The starting design is an antibody Fv modelled against an antibiotic biosynthesis monooxygenase from Alphaproteobacteria, with its heavy and light chains meeting over a target loop and a neighbouring helix.

Target: MIIVNGKIETGTAEDIERVSAALRARMERTRQEPGCIDYSFAIEVGAPNVMHVLEKWESEDALNTHLQVPDEAFSQAIATANVKSASIIAYTATGERVLR

Starting design: VH: QVQLTESGPGLVAPSQSLSITCTVSGFSLKDYFVHWVRQPPGKGLEWLVVIWQTGKAYYNSALKSRLSISKDNSKSQVFLKMNSLQTDDTAMYYCARGNSMEYWGQGTTLTVSS VL: DIELTQSPATLSVTPGDSVSLSCRASQSVSSKLHWYQQKSHESPRLLIKYASELASGIPSRFSGSGSGTDFTLSINSVETEDFGMYFCQQGLRTKFTFGGGTKLEIK

Numbering is sequential along each chain; antibody residues are marked heavy or light, and unmarked ones are the target's. Heavy Phe33, heavy Trp52 and light Phe96 gather around Pro34 in the loop. Heavy CDR2 also lies along the helix bearing Asp61, Thr65 and Gln68, while light CDR3 reaches Gly35, Ile37 and Glu58.

The structures and the effect of every substitution are computed, not measured. Each design is compared with the parent, the best design up to that point.

The first design combines heavy K56F with light Y50D and F96A. Heavy Lys56 forms a salt bridge to Asp61 and rests on Thr65, light Tyr50 grazes Gln32, and light Phe96 covers Pro34. Against the target, this variant is predicted to perform far worse than the parent. It has no reliable pose, so the cause is uncertain, though giving up a salt bridge and a packing ring together could be costly.

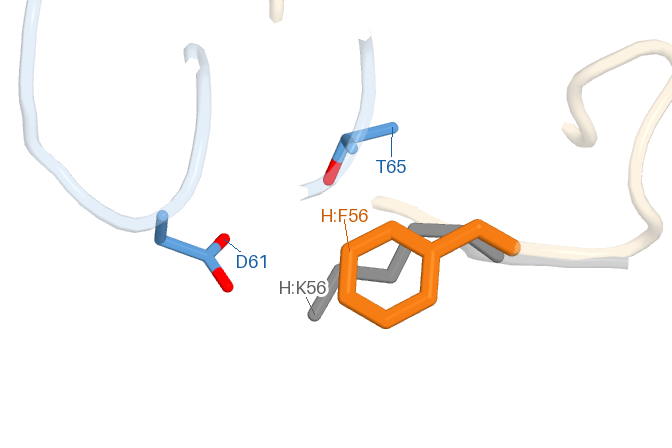
Heavy K56F is laid onto the parent's pose near Asp61 and Thr65, with the old side chain gray, the new one orange and target residues blue. The close-ups each come from a single predicted structure, whose polar contacts are dashed; the text follows the consensus of the predictions, so the two can differ.

Heavy T54I changes a CDR2 threonine lying against Gln68 and Val69. Following this substitution, the antibody is expected to bind more tightly, and the design becomes the parent. Isoleucine keeps both partners, and its larger, nonpolar side chain probably suits the valine better than a hydroxyl does.

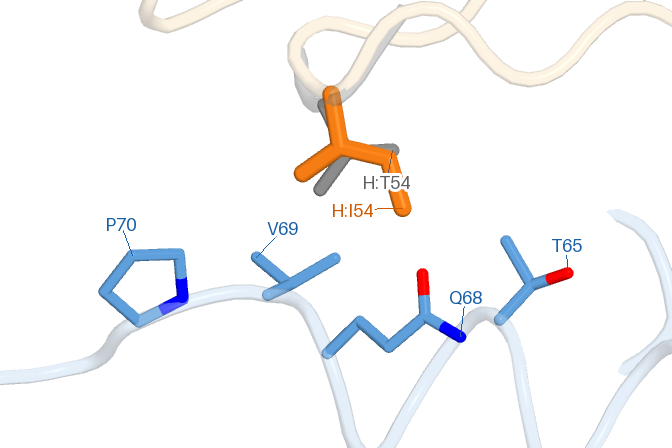
Heavy T54I is shown with Thr65, Gln68, Val69 and Pro70.

Heavy S100T and light S30R replace two serines, neither in steady contact with the target. By the model's reckoning, the variant is a stronger binder, and both substitutions are carried forward. Heavy Thr100 still makes no steady contact, but light Arg30 forms a salt bridge to Asp38 on a target strand, despite the like charge of Lys56 nearby. That bridge is the likelier contributor, though neither change is tested alone.

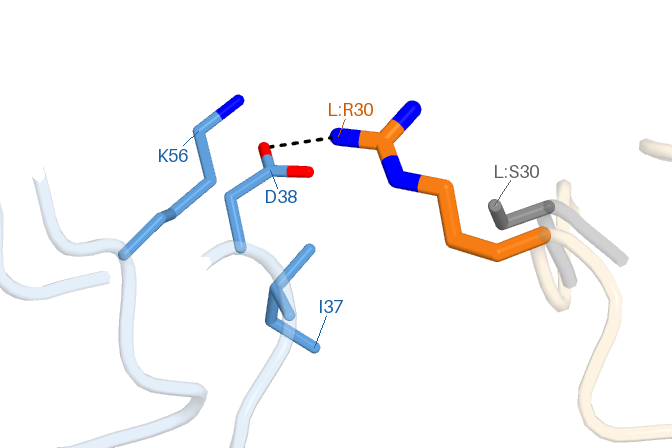
Light S30R is shown with Ile37, Asp38 and Lys56.

Light T94S and F96L come next. Light Thr94 hydrogen-bonds to Glu58 through both backbone and side chain, and light Phe96 sits on Pro34. The predicted performance is worse than the parent's. Serine preserves both bonds, but leucine falls short of the proline, so reduced packing may be part of the cost.

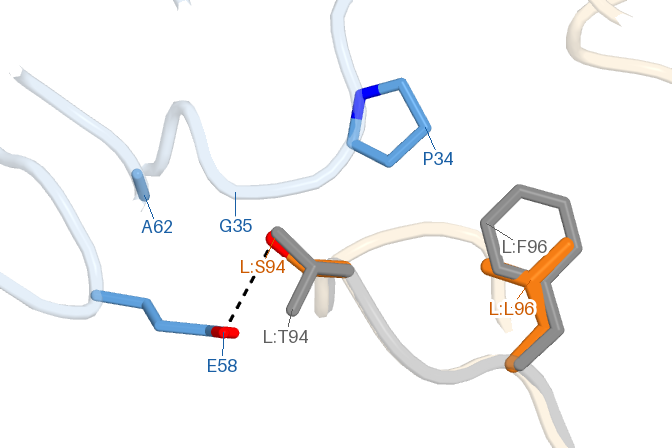
Light T94S and F96L are shown with Pro34, Gly35 and Glu58.

Another design joins heavy Y58V with light G91S and T94S. Heavy Tyr58 hydrogen-bonds to Asp61 and Thr65, light Gly91 just brushes Pro34, and light Thr94 holds Glu58. With these changes, binding is expected to be far weaker. Light Ser94 keeps Glu58 and touches Pro34, but the other two new residues make no steady contact, and light Lys32 and Tyr50 slip off Gln32. Losing the tyrosine's bonds may matter in this parent.

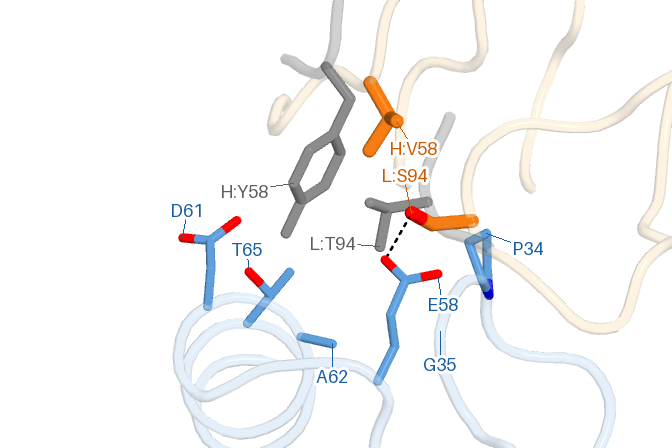
Light T94S and heavy Y58V are shown with Pro34, Glu58, Asp61 and Thr65.

Heavy F33V, on its own, shrinks a CDR1 side chain resting on Pro34. The model makes this a weaker binder than the parent. Valine still reaches the proline, heavy Val50 joins it, and heavy Trp52 gains Glu33 and His66. However, heavy Tyr58 loses Thr65 and light Arg30 loses its bridge to Asp38, suggesting a rearrangement that costs more than it returns.

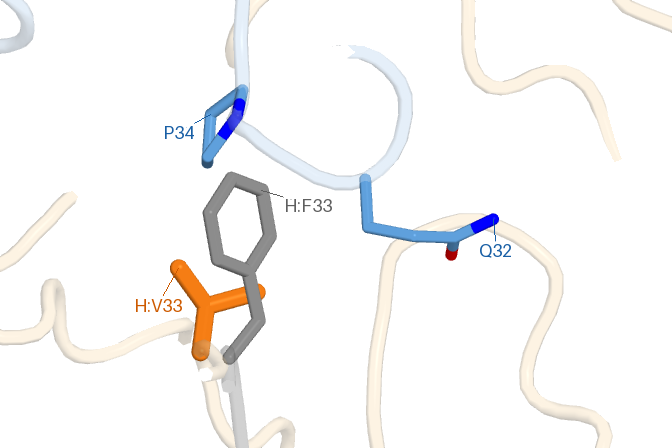
Heavy F33V is shown with Gln32 and Pro34, the parent laid onto the new pose.

Light T94S is now tried alone, removing a methyl group from the threonine that binds Glu58. It is computed to perform far worse. Both bonds to Glu58 survive, yet heavy Ile54 comes away from Gln68 and Val69. The local contacts do not explain so large a drop, but this substitution could account for the two earlier setbacks that included it.

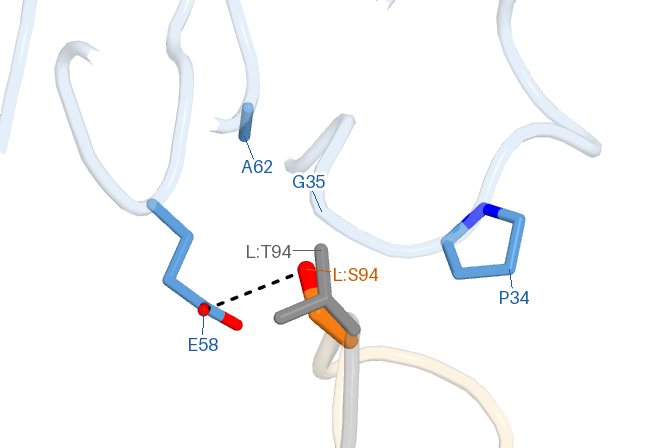
Light T94S is shown with Pro34, Gly35, Glu58 and Ala62.

Heavy D31I is combined with heavy F33V and light F96L. Heavy Asp31 has no steady partner, while both phenylalanines lie on Pro34. Following these substitutions, the antibody is predicted to bind more tightly, and all three enter the parent. Heavy Ile31 packs against Arg29, presumably along its aliphatic stem. Light Leu96 leaves Pro34, while heavy Val33, Val50 and Trp52 settle much as they did with F33V alone. Since that change was unfavorable by itself, the new Arg29 contact is a plausible source of the gain, although it is not isolated.

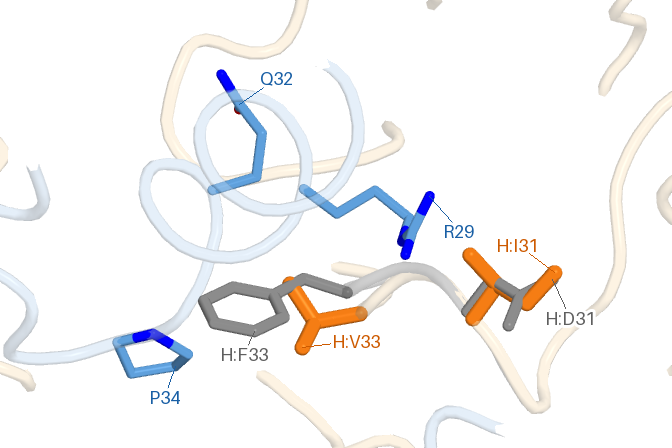
Heavy F33V and D31I are shown with Arg29, Gln32 and Pro34, the parent laid onto the new pose.

The next design carries heavy I54L, G98Q and T100G. In the current parent, heavy Ile54 spans Thr65, Gln68 and Val69, heavy Gly98 skims Gln32, and heavy Thr100 now packs against and hydrogen-bonds to that glutamine. The model reckons this a weaker binder. Heavy Gln98 gains packing on Gln32, but glycine gives up the threonine's bonds, leucine loses Val69, and heavy Trp52 loses Glu33 and His66. Any of these losses could contribute.

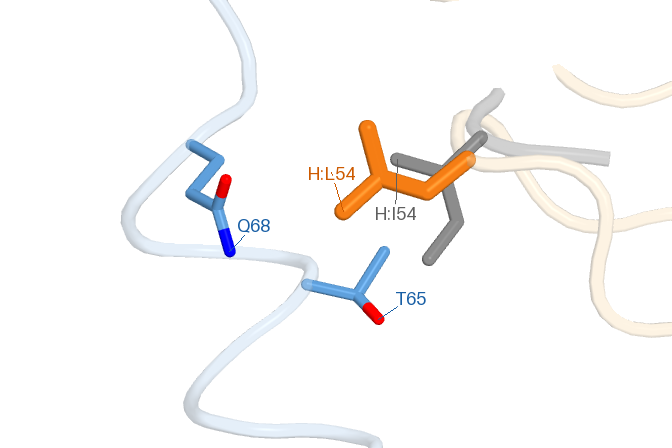
Heavy I54L is shown with Thr65 and Gln68, the parent laid onto the new pose.

Heavy Y58V with light G91S and T94S returns on this newer parent. Here heavy Tyr58 touches Pro34 and bonds only to Asp61, light Gly91 has no steady contact, and light Thr94 meets Pro34 and Glu58. The variant is predicted to outperform the parent, and replaces it. Heavy Val58 makes no steady contact and light Ser91 only grazes Cys36, but light Ser94 adds a bond to the Gly35 backbone. Heavy Asn99 gains bonds to the backbone of Gln32 and Glu33, though light Arg93 loses a salt bridge to Glu58. Perhaps the smaller residues now around Pro34 let the loop seat differently, making a previously costly trio useful.

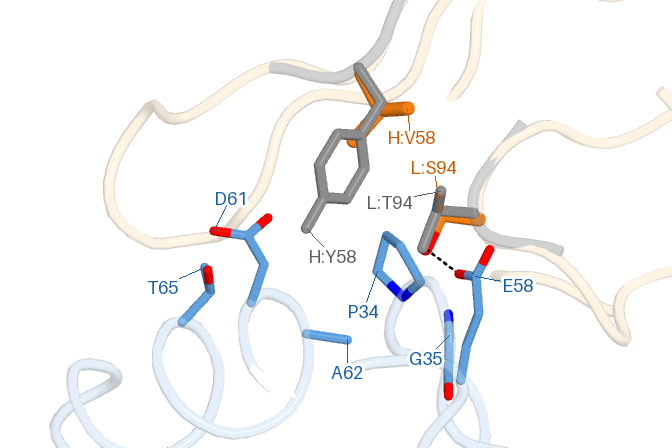
Light T94S and heavy Y58V are shown with Pro34, Gly35, Glu58 and Asp61.

Heavy I54V and N99L are then joined with light R30L. Heavy Ile54 covers Thr65, Gln68 and Val69, heavy Asn99 bonds to Gln32 and Glu33, and light Arg30 now bridges both Asp38 and Glu96. After these changes, the expected binding is weaker. Valine no longer reaches Thr65, heavy Leu99 keeps only packing and a main-chain bond to Gln32, and light Leu30 forms no salt bridges. Nonpolar side chains seem poor replacements where the target offers backbone carbonyls and carboxylates.

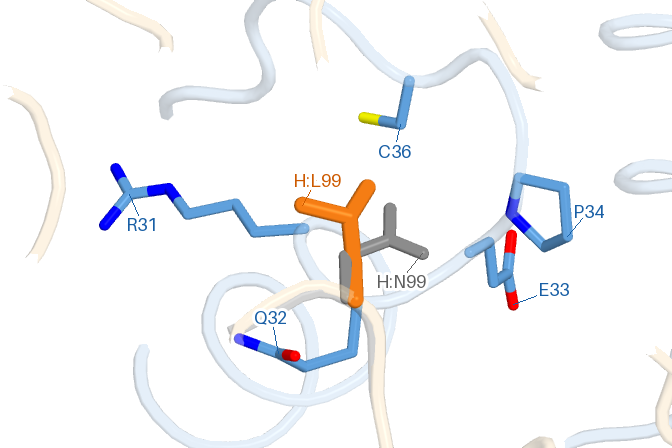
Heavy N99L is shown with Arg31, Gln32, Glu33 and Pro34.

Heavy T100I accompanies light K32H and S94R. Heavy Thr100 bonds to Gln32, light Lys32 binds Ile37 and bridges Asp38, and light Ser94 fits against Pro34, Gly35 and Glu58. By the model's estimate, this is a far weaker binder. Light Arg94 gains salt bridges to Glu58 and Asp61 but loses Gly35. Histidine drops the Asp38 bridge, isoleucine loses a bond to Gln32, and heavy Trp52 leaves Glu33, His66 and Val69. The new charge pairs apparently cannot offset the disturbed fit.

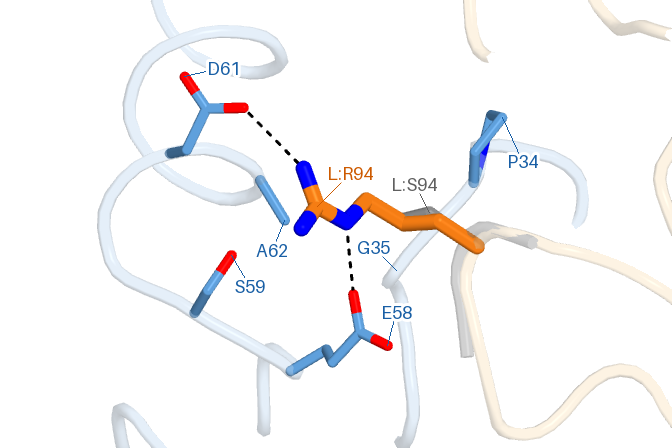
Light S94R is shown with Pro34, Gly35, Glu58 and Asp61.

Another design takes heavy Q53S and T100V with light L92V. Heavy Gln53 bonds to Glu33 and rests on Val69, heavy Thr100 holds Gln32, and light Leu92 lies on Ile37. Its modelled performance falls below the parent's. Light Val92 keeps Ile37, but serine is too short for Glu33 and heavy Val100 lacks the hydroxyl that bound Gln32. Light Arg30 also loses Asp38, so the cost may be largely polar.

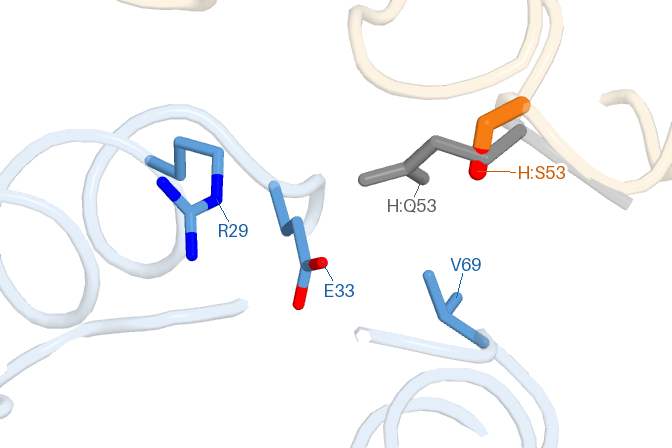
Heavy Q53S is shown with Arg29, Glu33 and Val69.

Heavy I54Y is paired with light Y50F. The isoleucine sits on Thr65, Gln68 and Val69, while the light-chain tyrosine only skirts Arg31 and Gln32. The resulting antibody is expected to bind far less tightly. Heavy Tyr54 bonds to the Gln68 backbone and light Phe50 packs on Arg31, but heavy Val50 loses Pro34 and heavy Trp52 loses Glu33 and His66. The same losses accompanied leucine at heavy 54, suggesting that a longer side chain there displaces the rest of CDR2.

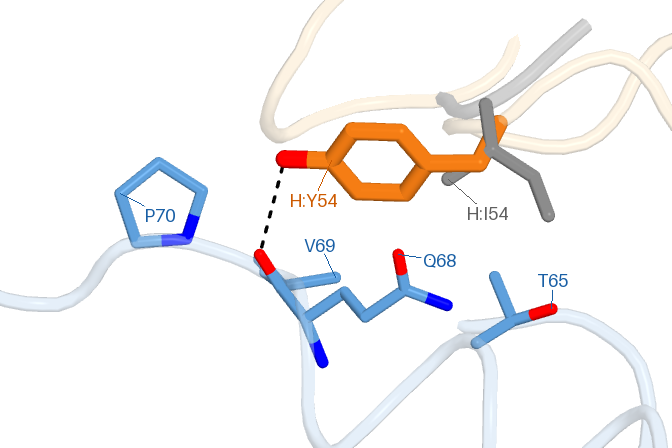
Heavy I54Y is shown with Thr65, Gln68, Val69 and Pro70, the parent laid onto the new pose.

Heavy I31D and light S94T restore two starting residues, alongside heavy G98L. Heavy Ile31 leans on Arg29, heavy Gly98 skims Gln32, and light Ser94 contacts Pro34, Gly35 and Glu58. The model judges this a weaker binder. Threonine keeps all the serine's contacts and leucine packs on Gln32, but aspartate fails to engage Arg29 despite its opposite charge. Heavy Gln53 loses Glu33 and heavy Asn99 loses a main-chain bond to Gln32, possibly through crowding by the leucine.

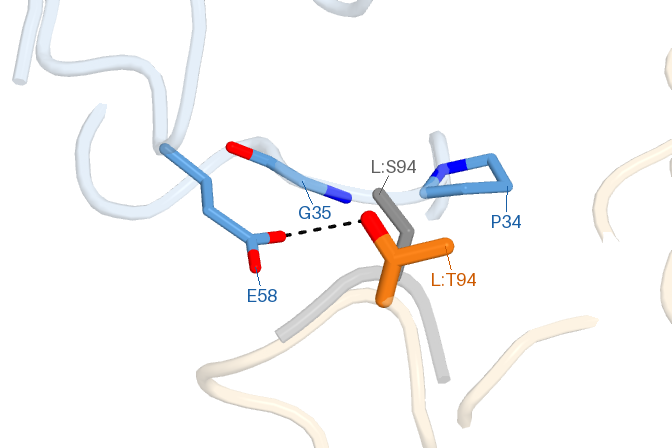
Light S94T is shown with Pro34, Gly35 and Glu58.

Heavy Y32L is tried with light Y50G and R93F. Heavy Tyr32 grazes Arg29, light Tyr50 grazes Arg31 and Gln32, and light Arg93 lies against Glu58. The variant is predicted to fare worse than the parent. Leucine packs on Arg29 and Gln32, phenylalanine stays on Glu58, and glycine makes no steady contact. Heavy Asn99 loses a bond to Gln32 and light Lys32 its Asp38 bridge, perhaps because light Tyr50 had supported them.

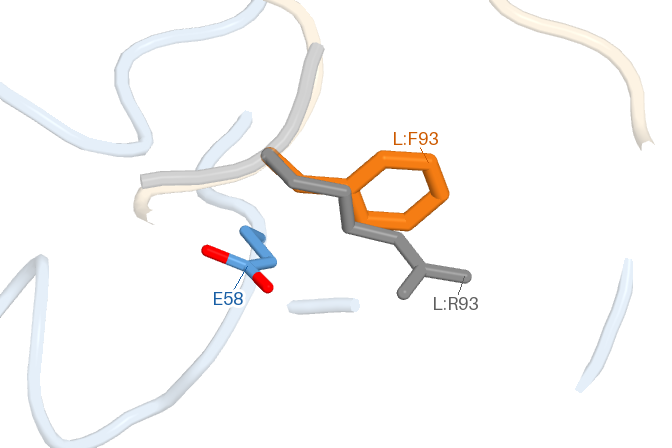
Light R93F is shown with Glu58.

Heavy W52Y and N99S are combined with light L92K. Heavy Trp52 spans Glu33, Pro34, Thr65, His66 and Val69, heavy Asn99 bonds to Gln32 and Glu33, and light Leu92 covers Ile37. Following these substitutions, predicted binding is far weaker. Tyrosine bonds to the Pro34 backbone but packs only on Pro34 and Thr65, and serine loses Glu33. Light Lys92 still touches Ile37, yet light Arg30 and Lys32 lose contacts along that strand. Reduced aromatic coverage and crowded positive charges may both contribute.

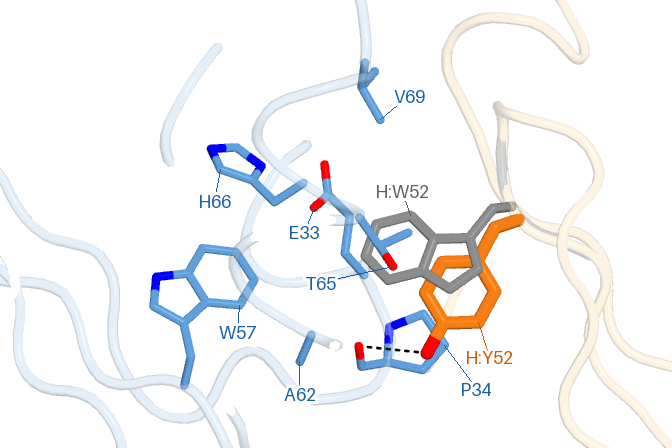
Heavy W52Y is shown with Glu33, Pro34, Thr65, His66 and Val69.

The best design overall is the tenth, carrying heavy D31I, F33V, T54I, Y58V and S100T with light S30R, G91S, T94S and F96L. It is predicted to bind far better than the start, with a confidently modelled interface.

Final design: VH: QVQLTESGPGLVAPSQSLSITCTVSGFSLKIYVVHWVRQPPGKGLEWLVVIWQIGKAVYNSALKSRLSISKDNSKSQVFLKMNSLQTDDTAMYYCARGNTMEYWGQGTTLTVSS VL: DIELTQSPATLSVTPGDSVSLSCRASQSVRSKLHWYQQKSHESPRLLIKYASELASGIPSRFSGSGSGTDFTLSINSVETEDFGMYFCQQSLRSKLTFGGGTKLEIK

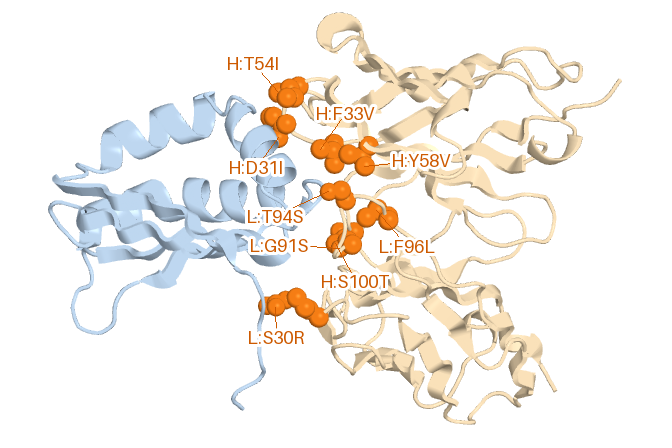
The final complex is shown with the target pale blue, the antibody pale orange and side chains that differ from the start as orange spheres.

For this target, the predictions favor nonpolar cover over Pro34 and the adjacent helix: a broad tryptophan at heavy 52, valines at heavy 33 and 50, and isoleucine at heavy 54, the only substitution shown to help alone. Isoleucine at heavy 31 suits Arg29, and leucine at light 92 suits Ile37. Around that core they favor hydrogen-bonding side chains, with heavy Gln53, Asn99 and Thr100 on Gln32 and Glu33, and a small hydroxyl residue at light 94 beside Gly35 and Glu58. Positive charges belong at light 30 and 32, facing Asp38, and at heavy 56, facing Asp61.

The predictions disfavor designs that strip these polar groups, shrink the tryptophan, or add length at heavy 54 or light 94, although most of that evidence comes from combined changes. Smaller residues at heavy 33 and 58 and light 94 and 96 are favored only in combination, so each needs judging in the parent that will carry it.